The target is a DUF1830 domain-containing protein from Cyanobacteriota.

Target sequence: MLKVTYLESGLYLESLQETIEDWIALRVLLALRLGQRLVVERSTASLLLPIDLVKTAGLEAMTRHEEAVTITVCDANDCEVCLQGSWISSSTDETEGVFIAALNPAIEQVLLKLWQTSQAKASSIWR

Starting minibinder: MARFRIIAAFRRDPNSPQLVEHAIYAVPDRKAARRIGLRIRDELKAQGYHVLIMIDELPPLNQ

Modelled complex:
Amino acid sequence: MLKVTYLESGLYLESLQETIEDWIALRVLLALRLGQRLVVERSTASLLLPIDLVKTAGLEAMTRHEEAVTITVCDANDCEVCLQGSWISSSTDETEGVFIAALNPAIEQVLLKLWQTSQAKASSIWR
Amino acid sequence: MARFRIIAAFRRDPNSPQLVEHAIYAVPDRKAARRIGLRIRDELKAQGYHVLIMIDELPPLNQ
């Protein structure tokens, strides 16, 4: 599953071998132990990416039959890659929580790489 | 109505394991969120950051 963690200390994107069901089950058990109220809502999370990067990654072809992923052109140079999933939080503050989505594992790996590449100092990495 | 959060996730130092994030709330529609997000990206890139923009749909305010 794809997981995006929103903390005060930072934002973390991961592809995990866990199923959404197993992850939620463990999270529910933790919430019960801590006396926390758990909020689970359907939601979306999107990445704004250059069109040429999305095309080079072949993401449009890979997502053709993936209903949880929608690619929308924003302007001449950019698109939005929208993921449908669930928002999970135990806070009344909207700033912290987790977004999870069950995607094809190949799509998850491409998204993780695009996320990492967009934040890396690309000129210093490529040999 | 629908509410959107814009997050700019960026690194000044590529060796840092932690992203710095900047969040903007109270964006009422997705098209506005796209425009604001792209403007923030361009501004951070002009300052030398490597940045990814995310847009999240927030749950309804009704608890």
């Amino acid at each position: 599953m794809l997981k995006v963690t929103y903390l005060e200390s930072g934002l973390y994107l991961e592809s995990l071998q866990e199923t959404i069901e197993d992850w939620i089950a463990l999270r529910v058990l933790l919430a019960l132990r801590l006396g926390q109220r758990l909020v689970v809502e359907r939601s979306t999370a999107s990445l704004l990416l250059p069109i040429d990067l999305v095309k080079t990654a072949g993401l449009e072809a890979m997502t053709r039959h993936e209903e949880a992923v929608t690619i929308t052109v924003c302007d001449a140079n950019d698109c939005e890659v929208c993921l449908q999933g669930s928002w999970i939080s135990s806070s009344t503050d909207e700033t912290e929580g987790v977004f999870i989505a069950a995607l094809n594992p190949a799509i998850e790996q491409v998204l993780l790489k695009l996320w990492q590449t967009s934040q890396a100092k690309a000129s210093s990495i490529w040999r | 109505m629908a509410r959107f959060r814009i997050i700019a996730a960026f690194r000044r130092d590529p060796n840092s394991p932690q992203l710095v994030e900047h969040a903007i709330y109270a964006v009422p529609d997705r098209k506005a969120a796209r425009r604001i997000g792209l403007r923030i990206r361009d501004e951070l890139k002009a300052q030398g950051y490597h940045v990814l923009i995310m847009i999240d749909e927030l749950p309804p305010l009704n608890q």

Every structure and change in binding described here was predicted by computer, not measured in an experiment.

## Candidate 1: Q18R, H50N, L52V

The binder's loop residue Q18 had no steady target contact. H50, also in a loop, rested against target Q119 and A120, while L52, in the third strand, met target L47, W115 and S118. With Q18R, H50N and L52V, predicted binding was higher, and this became the running best.

R18 remained free, N50 grazed target S118 and A120, and V52 traded target L47 for Q119. Binder A9 also gained contact with target W115. Smaller side chains may have allowed a closer fit, though this candidate alone could not separate the three effects.

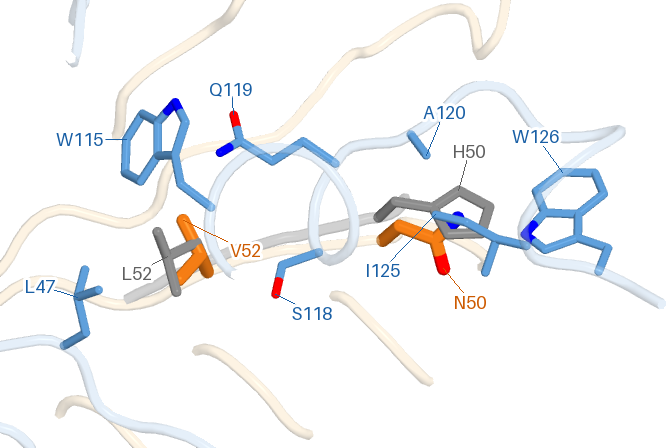
L52V and H50N near target L47, W115, S118, Q119 and A120, with old side chains in gray, new ones in orange and target residues in blue. Throughout, dashed lines are the polar contacts of just the one model drawn; the text goes by what most predictions agree on, which may be fewer bonds.

## Candidate 2: R41K, V52T, I55N

R41, in the binder's helix, formed a salt bridge with target D78. V52 lay against target W115, S118 and Q119, while I55 paired its backbone with target S46 and touched target L48. Predicted affinity worsened sharply with R41K, V52T and I55N.

No reliable complex emerged. Making two hydrophobic strand residues polar may have been costly, but the lysine could also have contributed.

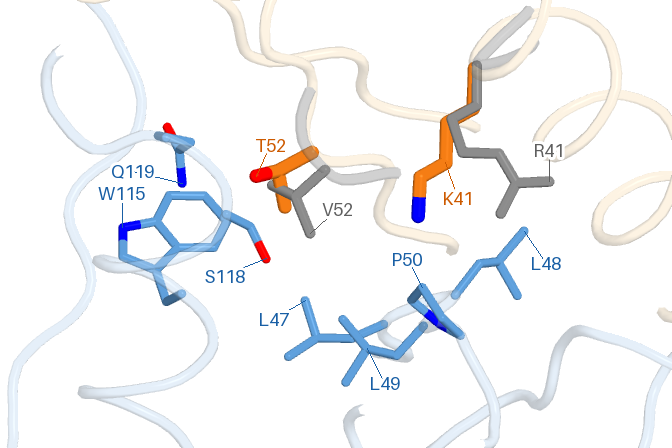
V52T and R41K, overlaid on the earlier pose, near target L48, W115 and S118.

## Candidate 3: N50L

N50L replaced the loop asparagine that brushed target S118 and A120. The binder bearing it was predicted to underperform the running best.

Leucine settled against target A120, but binder A9 lost target W115. A local gain in packing may have disturbed the fit nearby.

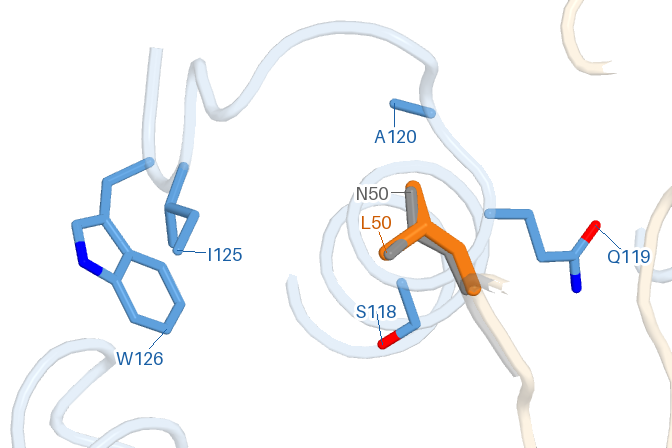
N50L beside target S118, Q119 and A120.

## Candidate 4: R34Y

R34Y changed a helix arginine that leaned on target C74 and made a salt bridge with target E80. Computed affinity went steeply down.

The variant could not be placed with confidence. Tyrosine has no positive charge to offer the glutamate, so the missing salt bridge was a likely cause.

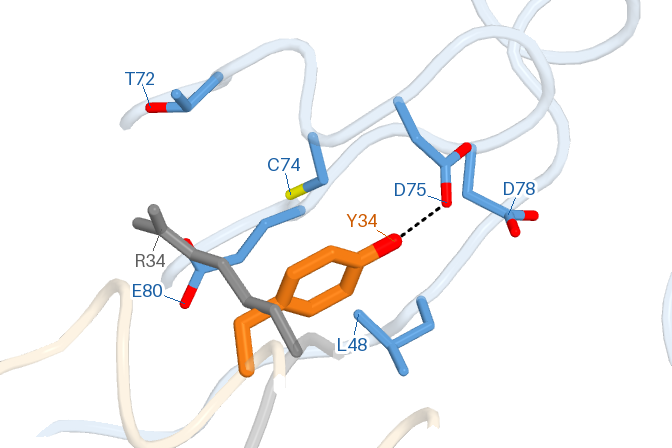
R34Y near target C74, D78 and E80.

## Candidate 5: L19F, G48F, N50F

Three loop residues became phenylalanine. L19 had nestled against target L11 and W115, G48 had skimmed target W126, and N50 had lightly touched target S118 and A120. Compared with the running best, this candidate showed a large loss of predicted affinity.

F50 met target Q119, A120 and K121, but F19 and F48 found no steady partner. Binder V20 gained target G10, while V52 lost target Q119. The bulky rings may have rearranged the loops unfavorably.

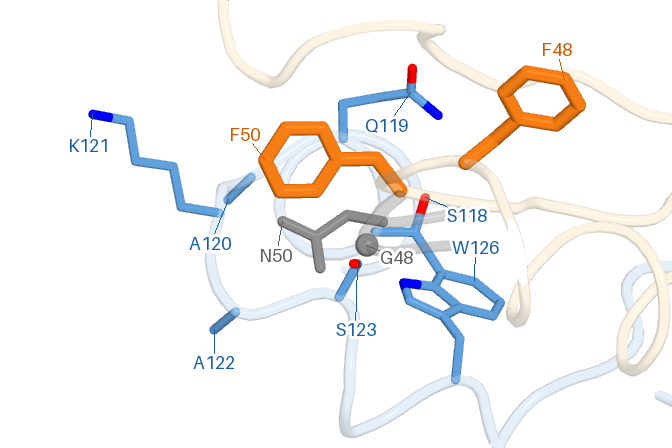
N50F and G48F near target Q119, A120, K121 and W126.

## Candidate 6: R30E, R41W, N50M

Helix residue R30 hydrogen-bonded to target T44 and S46 and formed a salt bridge with target E80. R41 paired with target D78, and N50 sat loosely by target S118 and A120. For R30E, R41W and N50M together, modelled binding was much lower.

There was no dependable bound structure. Removing two positive charges and adding a negative one probably suited this acidic patch poorly.

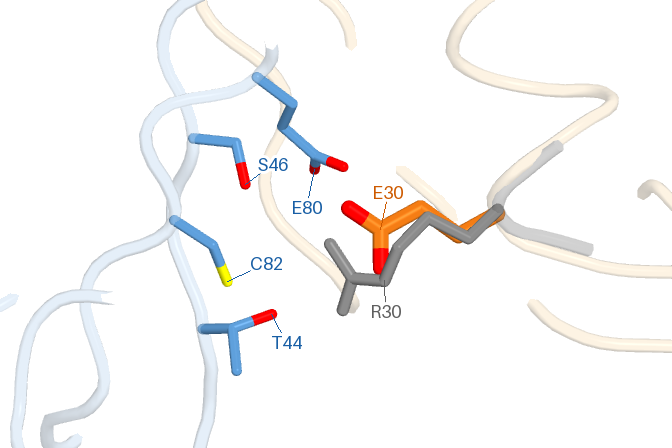
R30E, overlaid on the earlier pose, near target T44, S46 and E80.

## Candidate 7: R5H, R11Q, R30L

R5, in the first strand, touched target Y6 and hydrogen-bonded to the backbone of target E94 and T95. Loop residue R11 just reached target Q119, and R30 held target T44, S46 and E80. With R5H, R11Q and R30L, expected affinity worsened greatly.

The binder's placement became uncertain. Leucine cannot reproduce R30's polar bonds, a plausible cost, although all three arginines were lost at once.

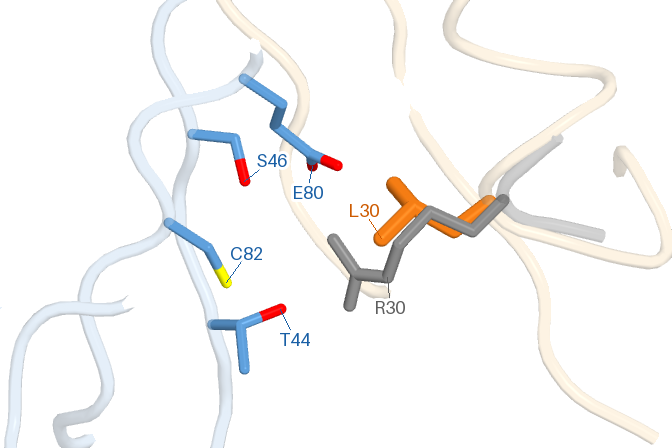
R30L, overlaid on the earlier pose, near target T44, S46 and E80.

## Candidate 8: I7Y, N50L, V52Y

I7, in the first strand, lay against target Y6 and L11. N50 grazed target S118 and A120, and V52 met target W115, S118 and Q119. The binder bearing I7Y, N50L and V52Y fell far short of the running best in the prediction.

No convincing complex formed. N50L had already been unfavorable alone, and the two tyrosines may have added crowding.

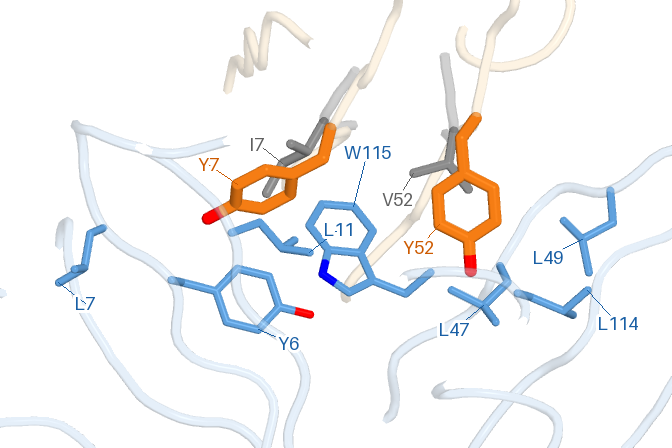
V52Y and I7Y among target Y6, L11, L47 and W115.

## Candidate 9: L58S

L58S altered a loop leucine just past the third strand, in marginal contact with target E94. Predicted affinity went down.

Serine made no steady target contact. So small a change in contacts did not explain the loss.

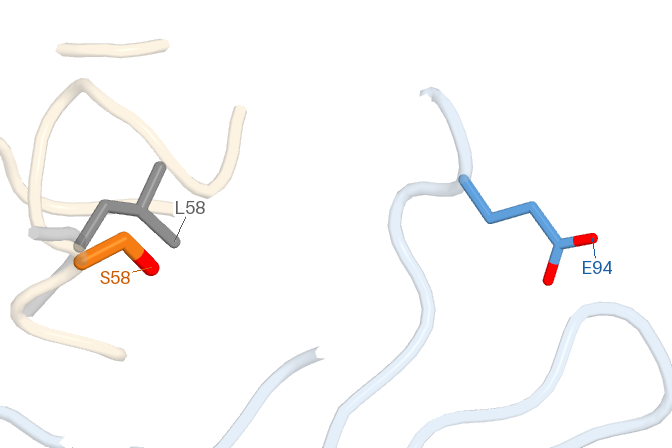
L58S beside target E94.

## Candidate 10: L19I

L19I put an isomer in place of the loop leucine touching target L11 and W115. Relative to the running best, it brought a large loss of computed affinity.

The bound arrangement was no longer reliable. Isoleucine is similarly hydrophobic but branches closer to the backbone, which suggests that shape mattered here.

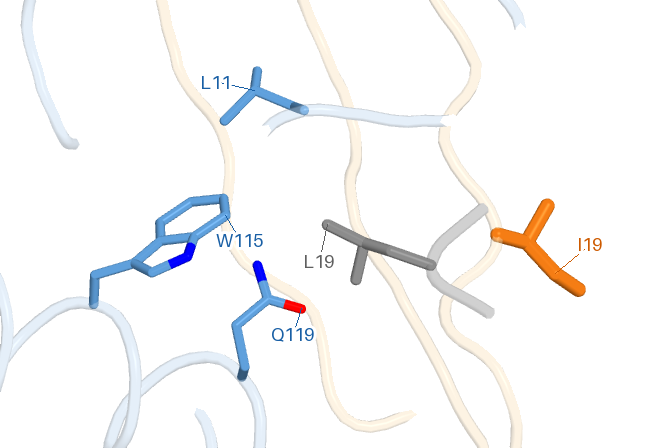
L19I near target L11, W115 and Q119.

## Candidate 11: L19H

L19H changed the same leucine beside target L11 and W115. For this mutation, predicted binding was far lower.

The binder had no trustworthy position. Histidine is flatter and more polar, and together with the isoleucine and phenylalanine candidates it pointed to a preference for leucine's particular shape.

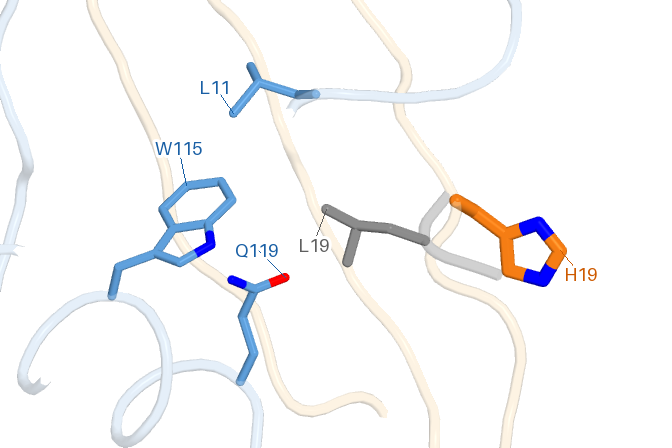
L19H near target L11, W115 and Q119.

## Candidate 12: V52L

V52L restored the starting leucine where valine touched target W115, S118 and Q119. Modelled affinity worsened.

Leucine regained target L47 but gave up Q119, and binder A9 lost target W115. This reversal isolated one part of the first candidate: valine itself helped, perhaps by leaving room for A9 to reach the tryptophan.

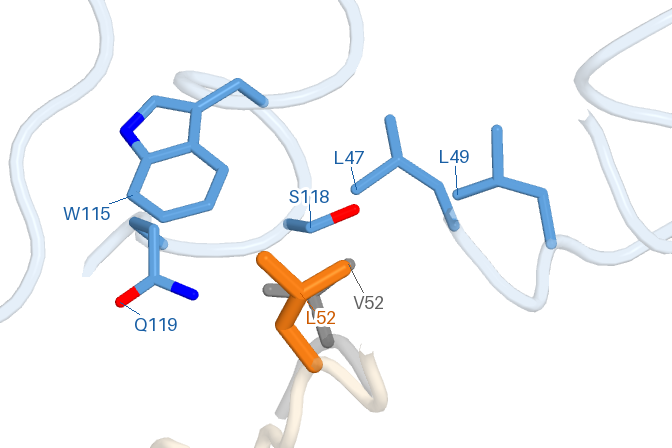
V52L near target L47, W115, S118 and Q119.

## Candidate 13: F10Q

F10Q replaced a first-strand phenylalanine that scarcely reached target Q119. The resulting binder was predicted to underperform the running best by a wide margin.

The binder shifted. Its R5 gained target W87 and its R11 gained target Q119, while P59 lost target W87. R30 and E57 lost hydrogen bonds to the side chain of target T44, with R30 moving to that residue's backbone. The phenylalanine may have supported the binder's own fold.

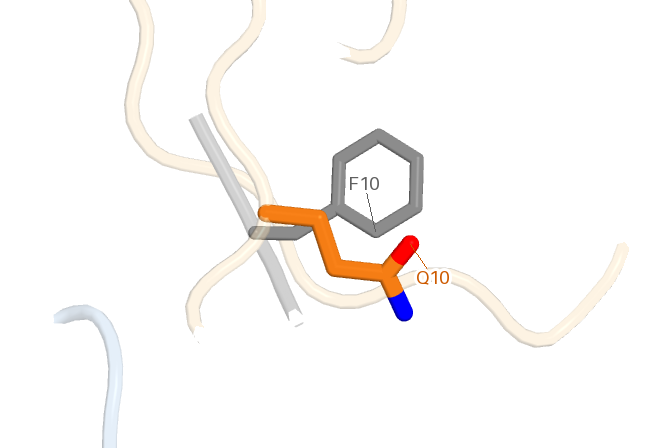
F10Q, with no target residue close enough to draw.

## Candidate 14: G48L

G48L added a side chain to the loop glycine that skimmed target W126. Computed affinity dropped sharply.

No bound structure could be assigned confidently. Glycine permits backbone angles that other residues resist, so both leucine and the earlier phenylalanine may have strained this loop.

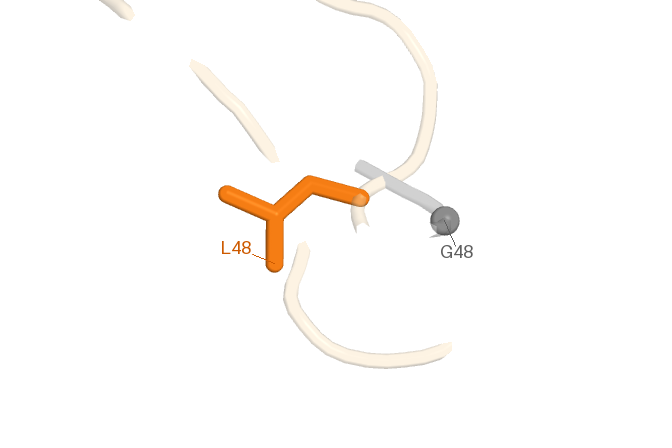
G48L, with no target residue near enough to show.

## Candidate 15: D56Q

D56Q changed a third-strand aspartate that touched and hydrogen-bonded to target Y6. Compared with the running best, this binder showed a gain in predicted affinity, and the mutation was carried forward.

Glutamine kept those contacts, added hydrogen bonds to target S43 and the T44 backbone, and reached target W87 and F99. Binder E57 also engaged target T44 more fully. A longer, neutral side chain probably suited these aromatic surroundings, with an amide able to both donate and accept hydrogen bonds.

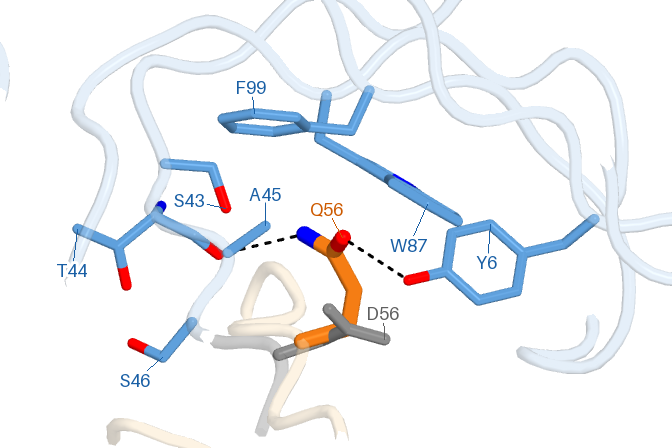
D56Q among target Y6, S43, T44, W87 and F99.

## Candidate 16: A9V

A9V enlarged the first-strand alanine resting on target W115. Predicted binding was much lower than for the new running best.

Valine lost the tryptophan and only brushed target L11 and Q119. Binder I7, R18 and V20 picked up contacts, but L19 lost target Q119, and Q56 lost its hydrogen bonds to target Y6 and S43. The extra bulk seemed to disturb the fit across the interface.

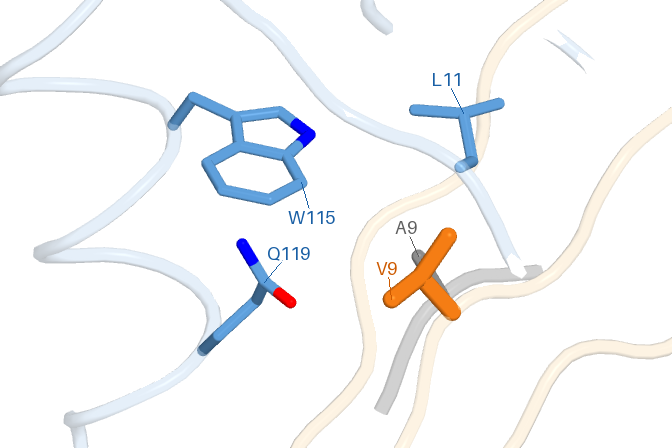
A9V near target L11, W115 and Q119.

## Candidate 17: R3Y, I7M, M54K

Loop residue R3 formed a salt bridge with target E94, I7 touched target Y6, and M54, in the third strand, sat against target V4, L47 and W115. With R3Y, I7M and M54K, expected affinity worsened severely.

No reliable complex was found. A lysine in a hydrophobic patch and a missing salt bridge were both plausible causes, though neither was tested alone.

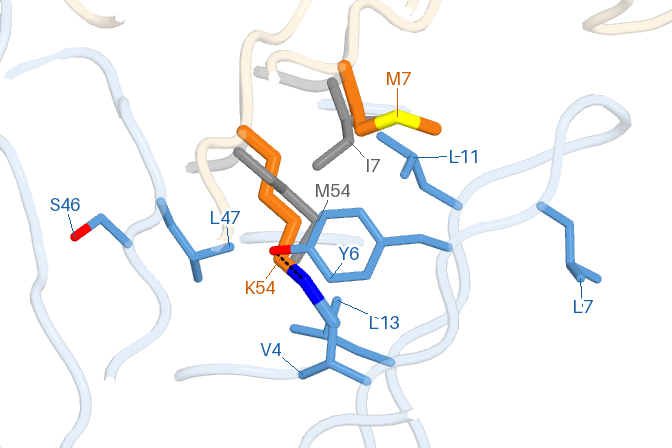
M54K and I7M near target V4, Y6, L11 and L47.

## What this target wants from a binder

The best design overall was candidate 15, carrying Q18R, H50N, L52V and D56Q. It was predicted to bind far better than the start, with a confidently modelled interface.

Final sequence: MARFRIIAAFRRDPNSPRLVEHAIYAVPDRKAARRIGLRIRDELKAQGYNVVIMIQELPPLNQ

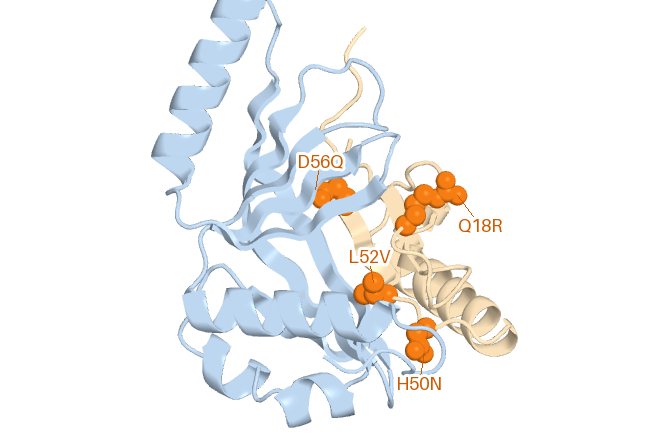
The final complex, with the target in pale blue, the binder in pale orange and side chains that differ from the start as orange spheres.

The predictions favor a binder whose third strand pairs with a target strand, with I53, I55 and E57 bonding backbone to backbone with target L48, S46 and T44. Along it, they favor a compact valine at 52 and a glutamine at 56 that combines hydrogen bonds with aromatic packing. Hydrophobic residues at 54 and 55 also appear useful, though they were changed only alongside other mutations.

Positive charge appears to suit the target's acidic residues: binder R30 and R34 faced target E80, R41 faced target D78, and R3 faced target E94. Of these arginines, only R34 was tested alone.

Near the target helix bearing W115 and Q119, the predictions favor binder alanine at 9, leucine at 19 and asparagine at 50, which hydrogen-bonded to the backbone of target A120 in the final complex. They argue against extra bulk at 9 or 52, and against treating binder F10, G48 and L58 as free to change simply because they made little contact with the target.